# Designing a minibinder against a FecR domain protein

The target is a FecR protein domain-containing protein from an Ignavibacteriales bacterium.

Target sequence: MDWCTCLRERLAAKGIRLTTVLFALLLFAGEINGQIIGEIFSRSEGEAKFGAVTMRATMESRILLNEAKSRPYLMFGIAGGVVVVADKERKIVYPEGFELQNEKVMMIYSRERIEELLLRGGEEIVYAEQREKAFTLRCGEFILEVGTPCPPYCLE

Starting binder sequence: SDEEIKEAKEILEVMKEMNKEYKEKLKKYEGPDKEVFERRFNSIEDKIDYLLNNSNDLEVLIKYGAEIMSEQKEDEKVFDKELEKQ

Structure prediction before any mutation:
């Protein structure tokens, strides 16, 4: 049974069938073209939630912003001491010529959240930080987390 | 209106019930990436709980409720595909 059918049947069982609110929710959910992936935290809040940094690499914020402009999503990892950035098909776009093993888990963030991080952070360097509980991006006093790992949640 | 806000919250409660059923399915799951699926279902639950406990603004409930719906639908789809491999 698909998600929509299940939701409607359960609502009907509670006497909630076809309300204006349900219609608006379903319309907006159906119009979301691609998920917005990521959530911005203050640095202090993020450090408390996600733990200590175990591995770190940096790249220039300007380079990352440029790679994000034409792509709705980017994937991130740290390998060989550098930030590795890929497009939605896992093709490496930074650094040029870098080769990554096929099974490395990379963390997906949407362009909107990457741009928000870089604009609010306002610094020339963005940090990719593997932490005890999460992979995060940090710029200035802000941390981006709640990303989507590929695998298993790869973009199609 | 107050009636519409109540309805929005009732819809969110049903979504929470659906999510809890997937968390129960996950307990029996023996395939790869169990911890990843668990994090996703926990995230859905937390977002629903936050909205239920912290908003009486209909526009907010609809906007973020729809985002949660989109996420929940995809998360359940991905997990169901992995269950079919079992």
């Amino acid at each position: 049974m698909d998600w929509c059918t299940c939701l409607r049947e359960r609502l009907a069982a509670k006497g909630i069938r076809l309300t204006t609110v349900l219609f608006a929710l379903l319309l907006f959910a159906g119009e979301i073209n691609g998920q917005i992936i990521g959530e911005i935290f203050s640095r202090s809040e993020g450090e408390a939630k996600f733990g200590a940094v175990t591995m770190r690499a940096t790249m220039e914020s300007r380079i990352l912003l440029n790679e994000a402009k034409s792509r709705p999503y980017l994937m991130f990892g740290i390998a060989g001491g550098v930030v590795v950035v890929a497009d939605k098909e896992r093709k490496i776009v930074y650094p040029e010529g870098f080769e990554l093993q096929n099974e490395k888990v990379m963390m997906i963030y949407s362009r909107e959240r990457i741009e928000e991080l870089l604009l609010r952070g306002g610094e020339e360097i963005v940090y990719a930080e593997q932490r005890e509980k999460a992979f995060t991006l940090r710029c200035g006093e802000f941390i981006l987390e709640v990303g989507t790992p590929c695998p298993p949640y790869c973009l199609e | 209106s107050d009636e519409e806000i109540k309805e929005a919250k009732e819809i969110l409660e049903v979504m929470k019930e659906m999510n809890k059923e997937y968390k129960e399915k996950l307990k029996k799951y023996e395939g790869p990436d169990k911890e990843v699926f668990e994090r996703r279902f926990n995230s859905i639950e937390d977002k629903i709980d936050y909205l239920l406990n912290n908003s009486n603004d209909l526009e907010v409930l609809i906007k973020y409720g729809a985002e949660i719906m989109s996420e929940q639908k995809e998360d359940e789809k991905v997990f169901d595909k992995e269950l079919e491999k079992q």

All structures and effects on binding here are computational predictions, not measurements.

## Step 1: A66G

Binder Ala66 sits in helix 3 of the starting design, which has no reliable placement on the target. Is A66G predicted to hurt binding?

Yes, it is. The placement stays uncertain, so contacts cannot explain the result, though glycine may loosen the helix. The starting design remains the current lead.

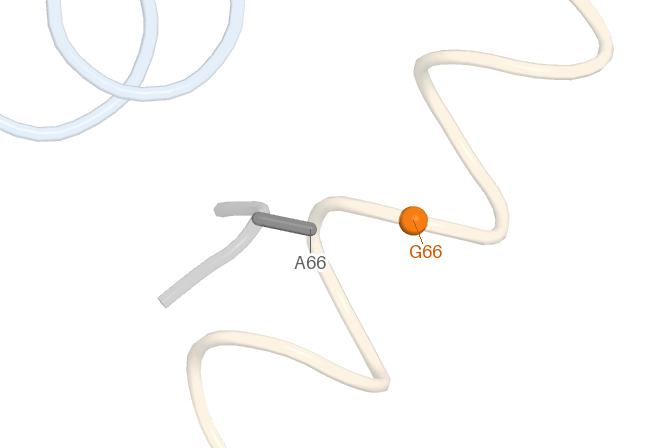
A66G, with the old binder laid onto the new pose, shows the old side chain in gray and the new in orange, with no target residue (blue in close-ups) near enough to draw. Dashes in these pictures mark polar contacts in a single prediction; a bond that most other predictions lack is treated as absent in the text.

## Step 2: D33Y

Binder Asp33 lies in a loop and has no dependable contacts. Could you say whether D33Y is likely to hurt the interaction?

No, it should help. The binder now settles into a credible pose, with Tyr33 against target Pro151 and Pro152. An aromatic face probably suits these nonpolar rings better than a carboxylate does. This becomes the current lead.

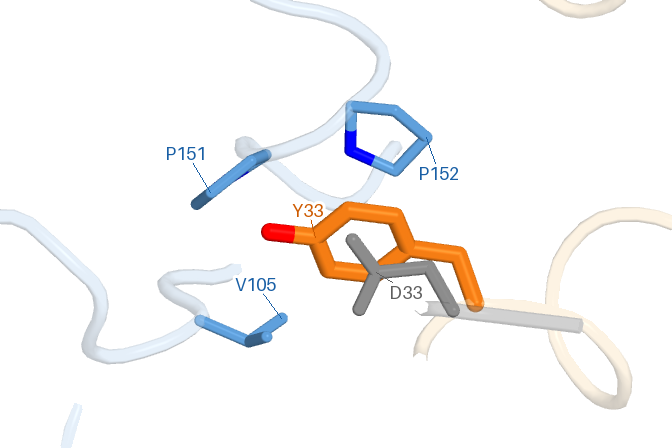
D33Y is shown with target Val105, Pro151 and Pro152.

## Step 3: M18H, Y33E, L61N, D75N

Binder Met18, in helix 1, rests against target Trp3, Cys6, Leu7 and Arg10, while Tyr33 covers the prolines. In helix 3, Leu61 grazes target Leu25 and Asp75 hydrogen-bonds to target Tyr153. Do these substitutions weaken predicted binding?

Yes, greatly. The pose becomes unreliable and the set is dropped. Making nonpolar contacts polar is a plausible cause, but no substitution can be singled out.

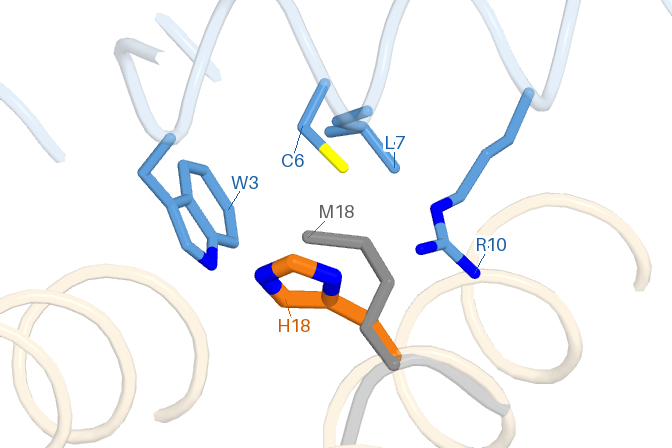
M18H, with the variant laid onto the earlier pose, is shown with target Trp3, Cys6, Leu7 and Arg10.

## Step 4: Y33H

Binder Tyr33 leans on target Pro151 and Pro152. How would you summarise the consequence of Y33H?

Predicted binding is reduced. His33 reaches both prolines, but binder Glu82 loses contact with Pro152. The smaller, more polar ring probably covers this patch less well. Tyrosine stays.

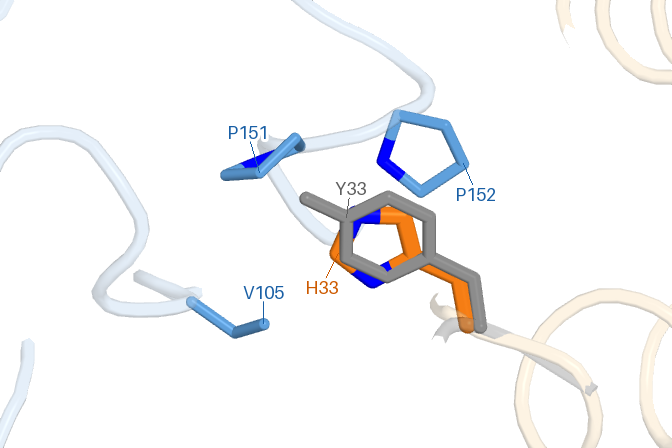
Y33H is shown with target Val105, Pro151 and Pro152.

## Step 5: E17A, E74A, D75K

Binder Glu17, in helix 1, forms a salt bridge with target Lys14. In helix 3, Glu74 has no consistent partner and Asp75 hydrogen-bonds to target Tyr153. Can you tell whether these substitutions damage the interface?

Yes, binding likely suffers badly. No trustworthy pose remains, and the set is discarded. Lost polar contacts or the shift toward positive charge could be responsible.

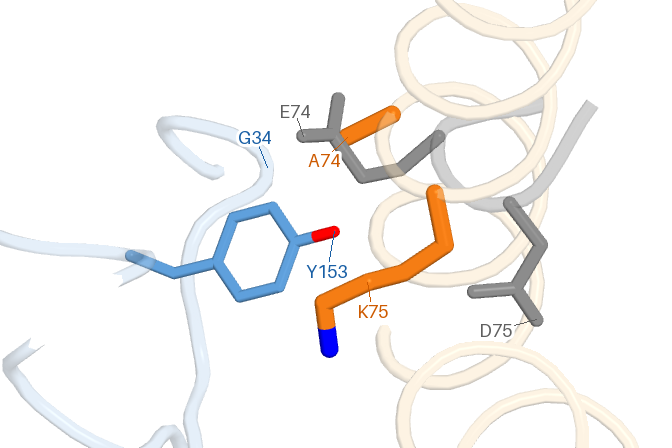
D75K and E74A are shown with target Gly34 and Tyr153.

## Step 6: E76M

Binder Glu76, in helix 3, hydrogen-bonds to target Trp3. Does E76M hurt the binder's binding?

No, predicted binding is essentially unchanged. Met76 lies against Trp3, binder Gln72 gains a hydrogen bond to it, and binder Glu74 meets target Tyr153. These gains may merely offset the lost bond. The current lead keeps Glu76.

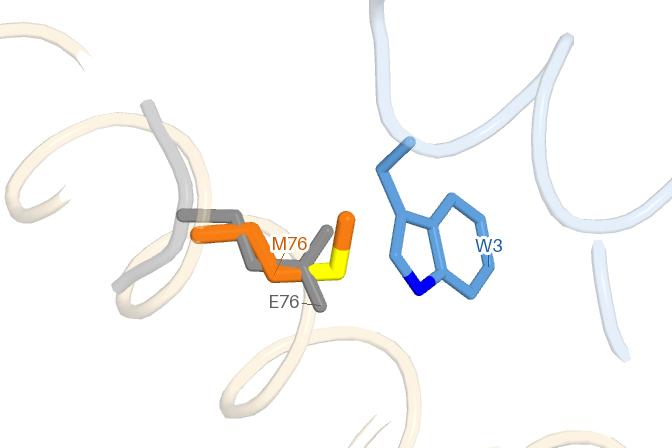
E76M is shown with target Trp3.

## Step 7: E21Y, R40V, K73F

Binder Glu21, in helix 1, pairs with target Arg10. Binder Arg40, in helix 2, touches target Tyr153, and binder Lys73, in helix 3, touches target Trp3. Could you say whether this trio is likely to hurt the interaction?

Yes, it likely hurts a great deal. The binder's placement becomes uncertain, and the trio is set aside. The lost salt bridge or crowding near Trp3 might contribute, but neither is isolated.

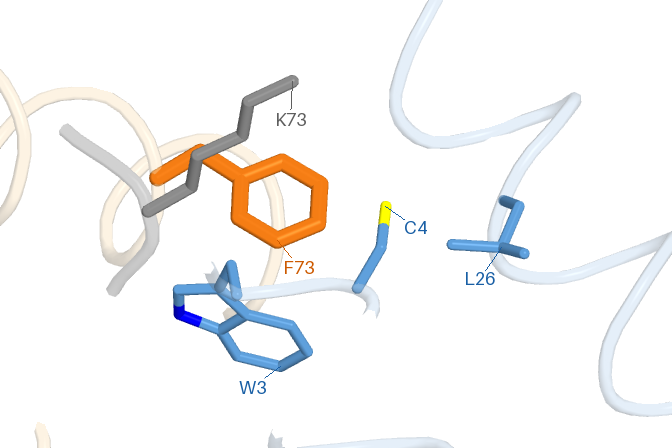
K73F is shown with target Trp3, Cys4 and Leu26.

## Step 8: M69Y

Binder Met69, in helix 3, nestles among target Trp3, Leu25 and Ala29. Does M69Y weaken binding?

Yes, it is predicted to. The pose is no longer dependable, perhaps because a rigid, hydroxyl-tipped ring fits poorly where flexible methionine can adapt. Methionine stays.

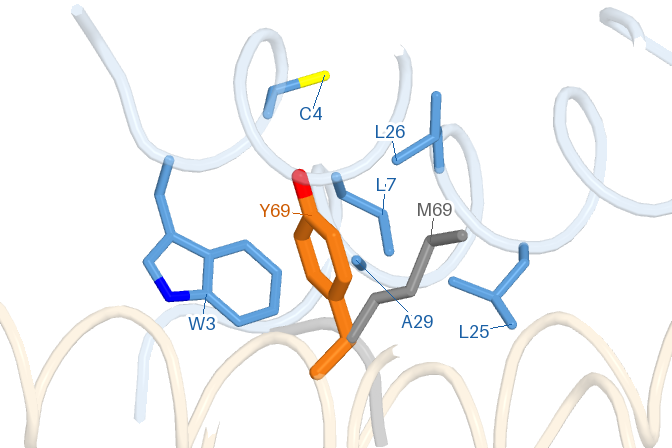
M69Y is shown with nearby target residues, including Trp3, Leu25 and Ala29.

## Step 9: E76K

Binder Glu76 hydrogen-bonds to target Trp3. How would you summarise the consequence of E76K?

Predicted binding is enhanced. Lys76 hydrogen-bonds to the backbone of target Met1 and lies along Asp2 and Trp3, while binder Lys77 forms a salt bridge with target Glu156.

Binder Gln72 and Glu74 gain the same contacts as with E76M, which brought no benefit. The advantage therefore probably comes from the lysines' contacts, including positive charge near target Asp2. This becomes the current lead.

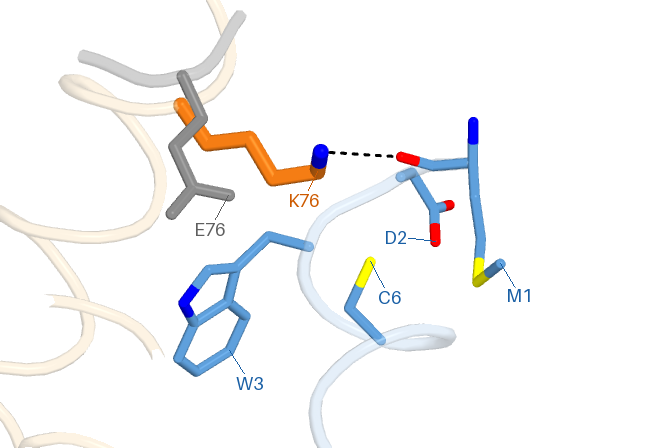
E76K is shown with target Met1, Asp2, Trp3 and Cys6.

## Step 10: L12F, V14Q, Q72M, K73I

In binder helix 1, Leu12 has no lasting contact, while Val14 touches target Leu7, Arg10, Leu11 and Lys14. In helix 3, Gln72 and Lys73 flank target Trp3, with Gln72 hydrogen-bonding to it. Can you tell whether these substitutions damage the interface?

No, they likely benefit binding. Phe12 reaches target Leu25, and binder Met72, Ile73 and Met15 all meet Trp3. Gln14 keeps only target Leu11 and Lys14, and binder Glu17 loses its salt bridge. Better nonpolar coverage may outweigh the losses, though the credit cannot be divided. The whole set enters the current lead.

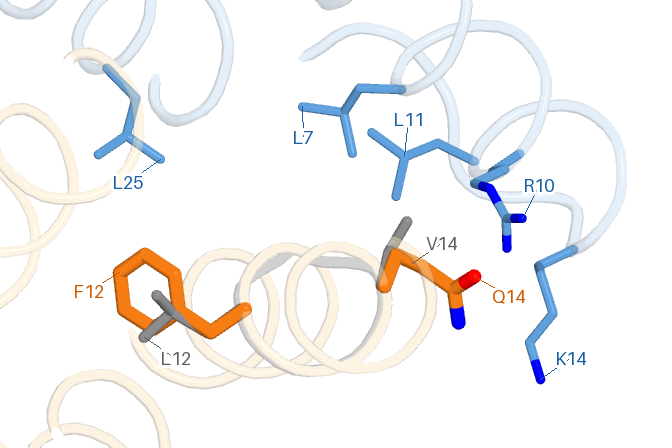
V14Q and L12F are shown with target Leu7, Arg10, Leu11, Lys14 and Leu25.

## Step 11: Q14T

Binder Gln14 rests against target Leu11 and Lys14. Does Q14T hurt binding?

No, predicted binding is about the same. Thr14 touches target Leu7, Arg10 and Leu11 and hydrogen-bonds to Lys14, and binder Glu17 regains its salt bridge. These contacts do not explain the lack of gain. Gln14 stays.

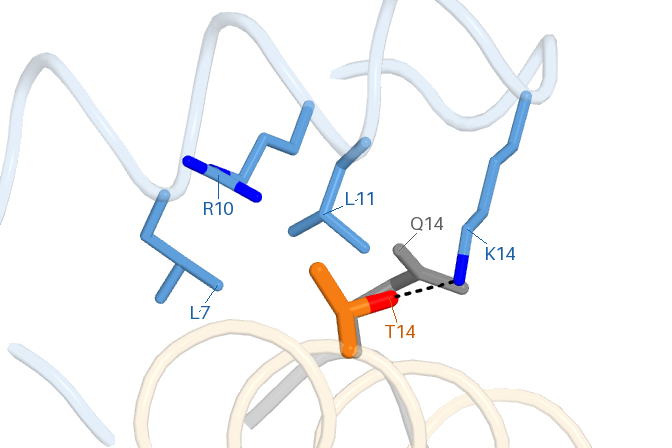
Q14T is shown with target Leu7, Arg10, Leu11 and Lys14.

## Step 12: S70A

Binder Ser70, in helix 3, touches target Ile32. Could you say whether S70A is likely to hurt the interaction?

No, the interaction probably stays the same. Ala70 keeps that contact, suggesting the hydroxyl adds little. The current lead retains serine.

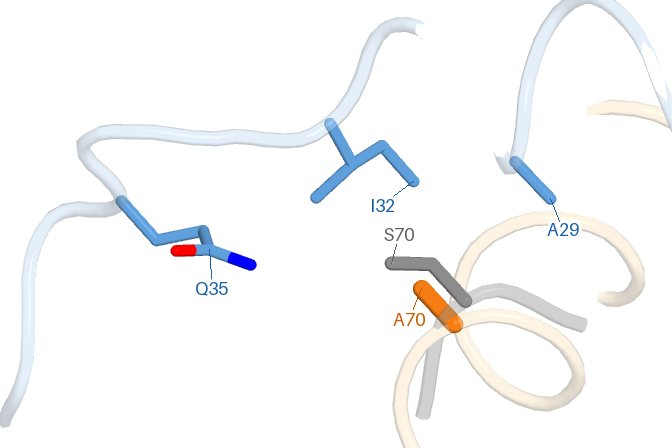
S70A is shown with target Ala29, Ile32 and Gln35.

## Step 13: Y33M, D75L, K76L, K77H

Binder Tyr33 covers target Val105, Pro151 and Pro152. Binder Asp75 hydrogen-bonds to target Tyr153, binder Lys76 engages target Met1, Asp2 and Trp3, and binder Lys77 pairs with target Glu156. Do these substitutions weaken binding?

Yes, the predicted loss is large. The pose shifts: Met33 meets target Leu119, Leu75 has no stable partner, Leu76 keeps only Trp3, and His77 brushes target Glu116. Binder Val36 leaves target Pro149, Pro152 and Tyr153. Contacts form elsewhere, including a salt bridge from binder Glu74 to target Arg113, but apparently cannot replace so many anchors. The set is dropped.

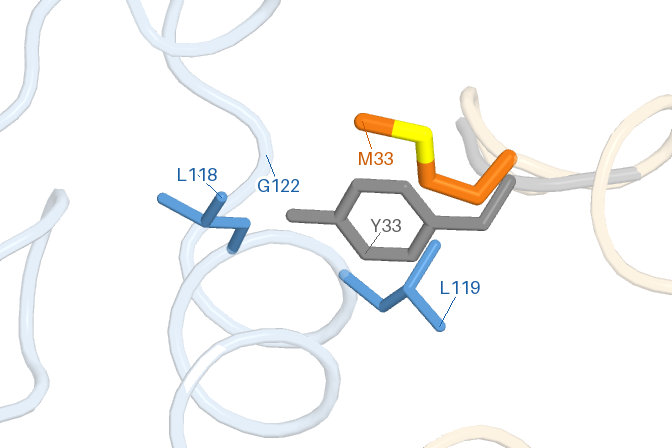
Y33M, with the old binder laid onto the new pose, is shown with target Leu118, Leu119 and Gly122.

## Step 14: E7K

Binder Glu7, in helix 1, lies against target Thr19. How would you summarise the consequence of E7K?

Predicted binding is essentially unaltered. Lys7 makes the same contact, so charge seems unimportant beside this neutral partner. Glu7 stays.

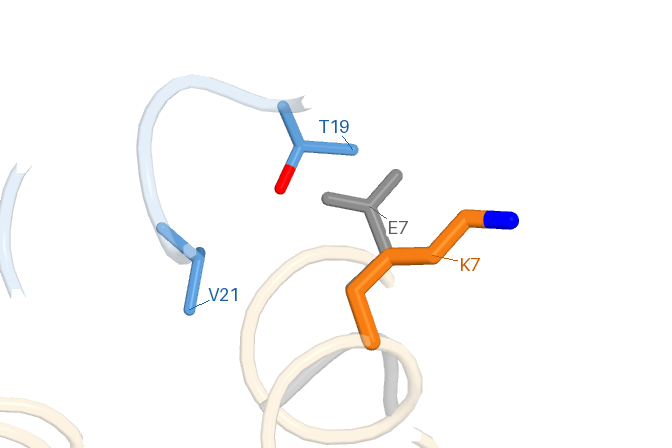
E7K is shown with target Thr19 and Val21.

## Step 15: V36I, R40Q, E67Q

In binder helix 2, Val36 touches target Pro149, Pro152 and Tyr153, and Arg40 also meets Tyr153. Binder Glu67, in helix 3, touches target Ile32. Can you tell whether these substitutions damage the interface?

No, they likely benefit binding. Ile36 keeps valine's partners and adds target Val105, Gln40 only skims Tyr153, and Gln67 stays against Ile32. Fuller packing by isoleucine may help, but it is not tested alone. The set is carried forward.

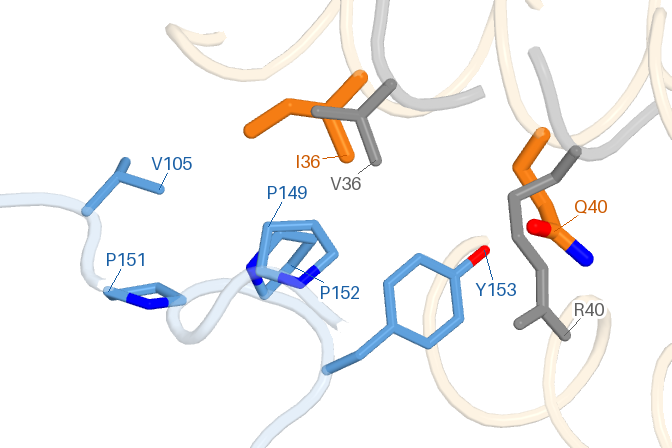
V36I and R40Q are shown with target Val105, Pro149, Pro151, Pro152 and Tyr153.

## What the target wants from a binder

The best design combines the substitutions from steps 2, 9, 10 and 15. It is predicted to bind far better than the start, with a confidently modelled interface.

Final binder sequence: SDEEIKEAKEIFEQMKEMNKEYKEKLKKYEGPYKEIFERQFNSIEDKIDYLLNNSNDLEVLIKYGAQIMSEMIEDKKVFDKELEKQ

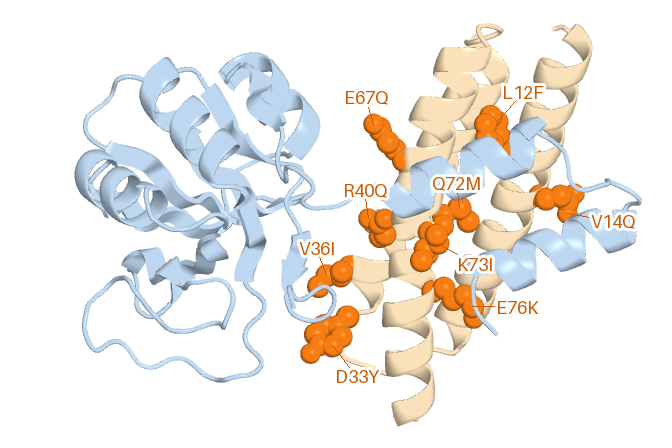
The final complex shows the target in pale blue, the binder in pale orange and side chains that differ from the start as orange spheres.

The predictions favor nonpolar coverage of two regions. On the target's helices, binder Met15, Met18, Met69, Met72 and Ile73 surround Trp3, while binder Ile11, Phe12 and Ile62 cover Leu25. Around target Pro151, Pro152 and Tyr153, the favored binder residues are Tyr33, Ile36, Phe37 and Val78. Tyrosine at 33 has direct support from single substitutions.

Polar contacts complete the interface. The predictions favor binder Lys76 beside target Met1 and Asp2. The best design also pairs binder Glu21, Asp75 and Lys77 with target Arg10, Tyr153 and Glu156 respectively, though none is changed alone.

Binder positions 7, 14 and 70 tolerate the alternatives tried. The predictions argue against aspartate or histidine at 33, tyrosine at 69, glycine at 66, and combinations that strip away the Asp75 hydrogen bond along with other anchors.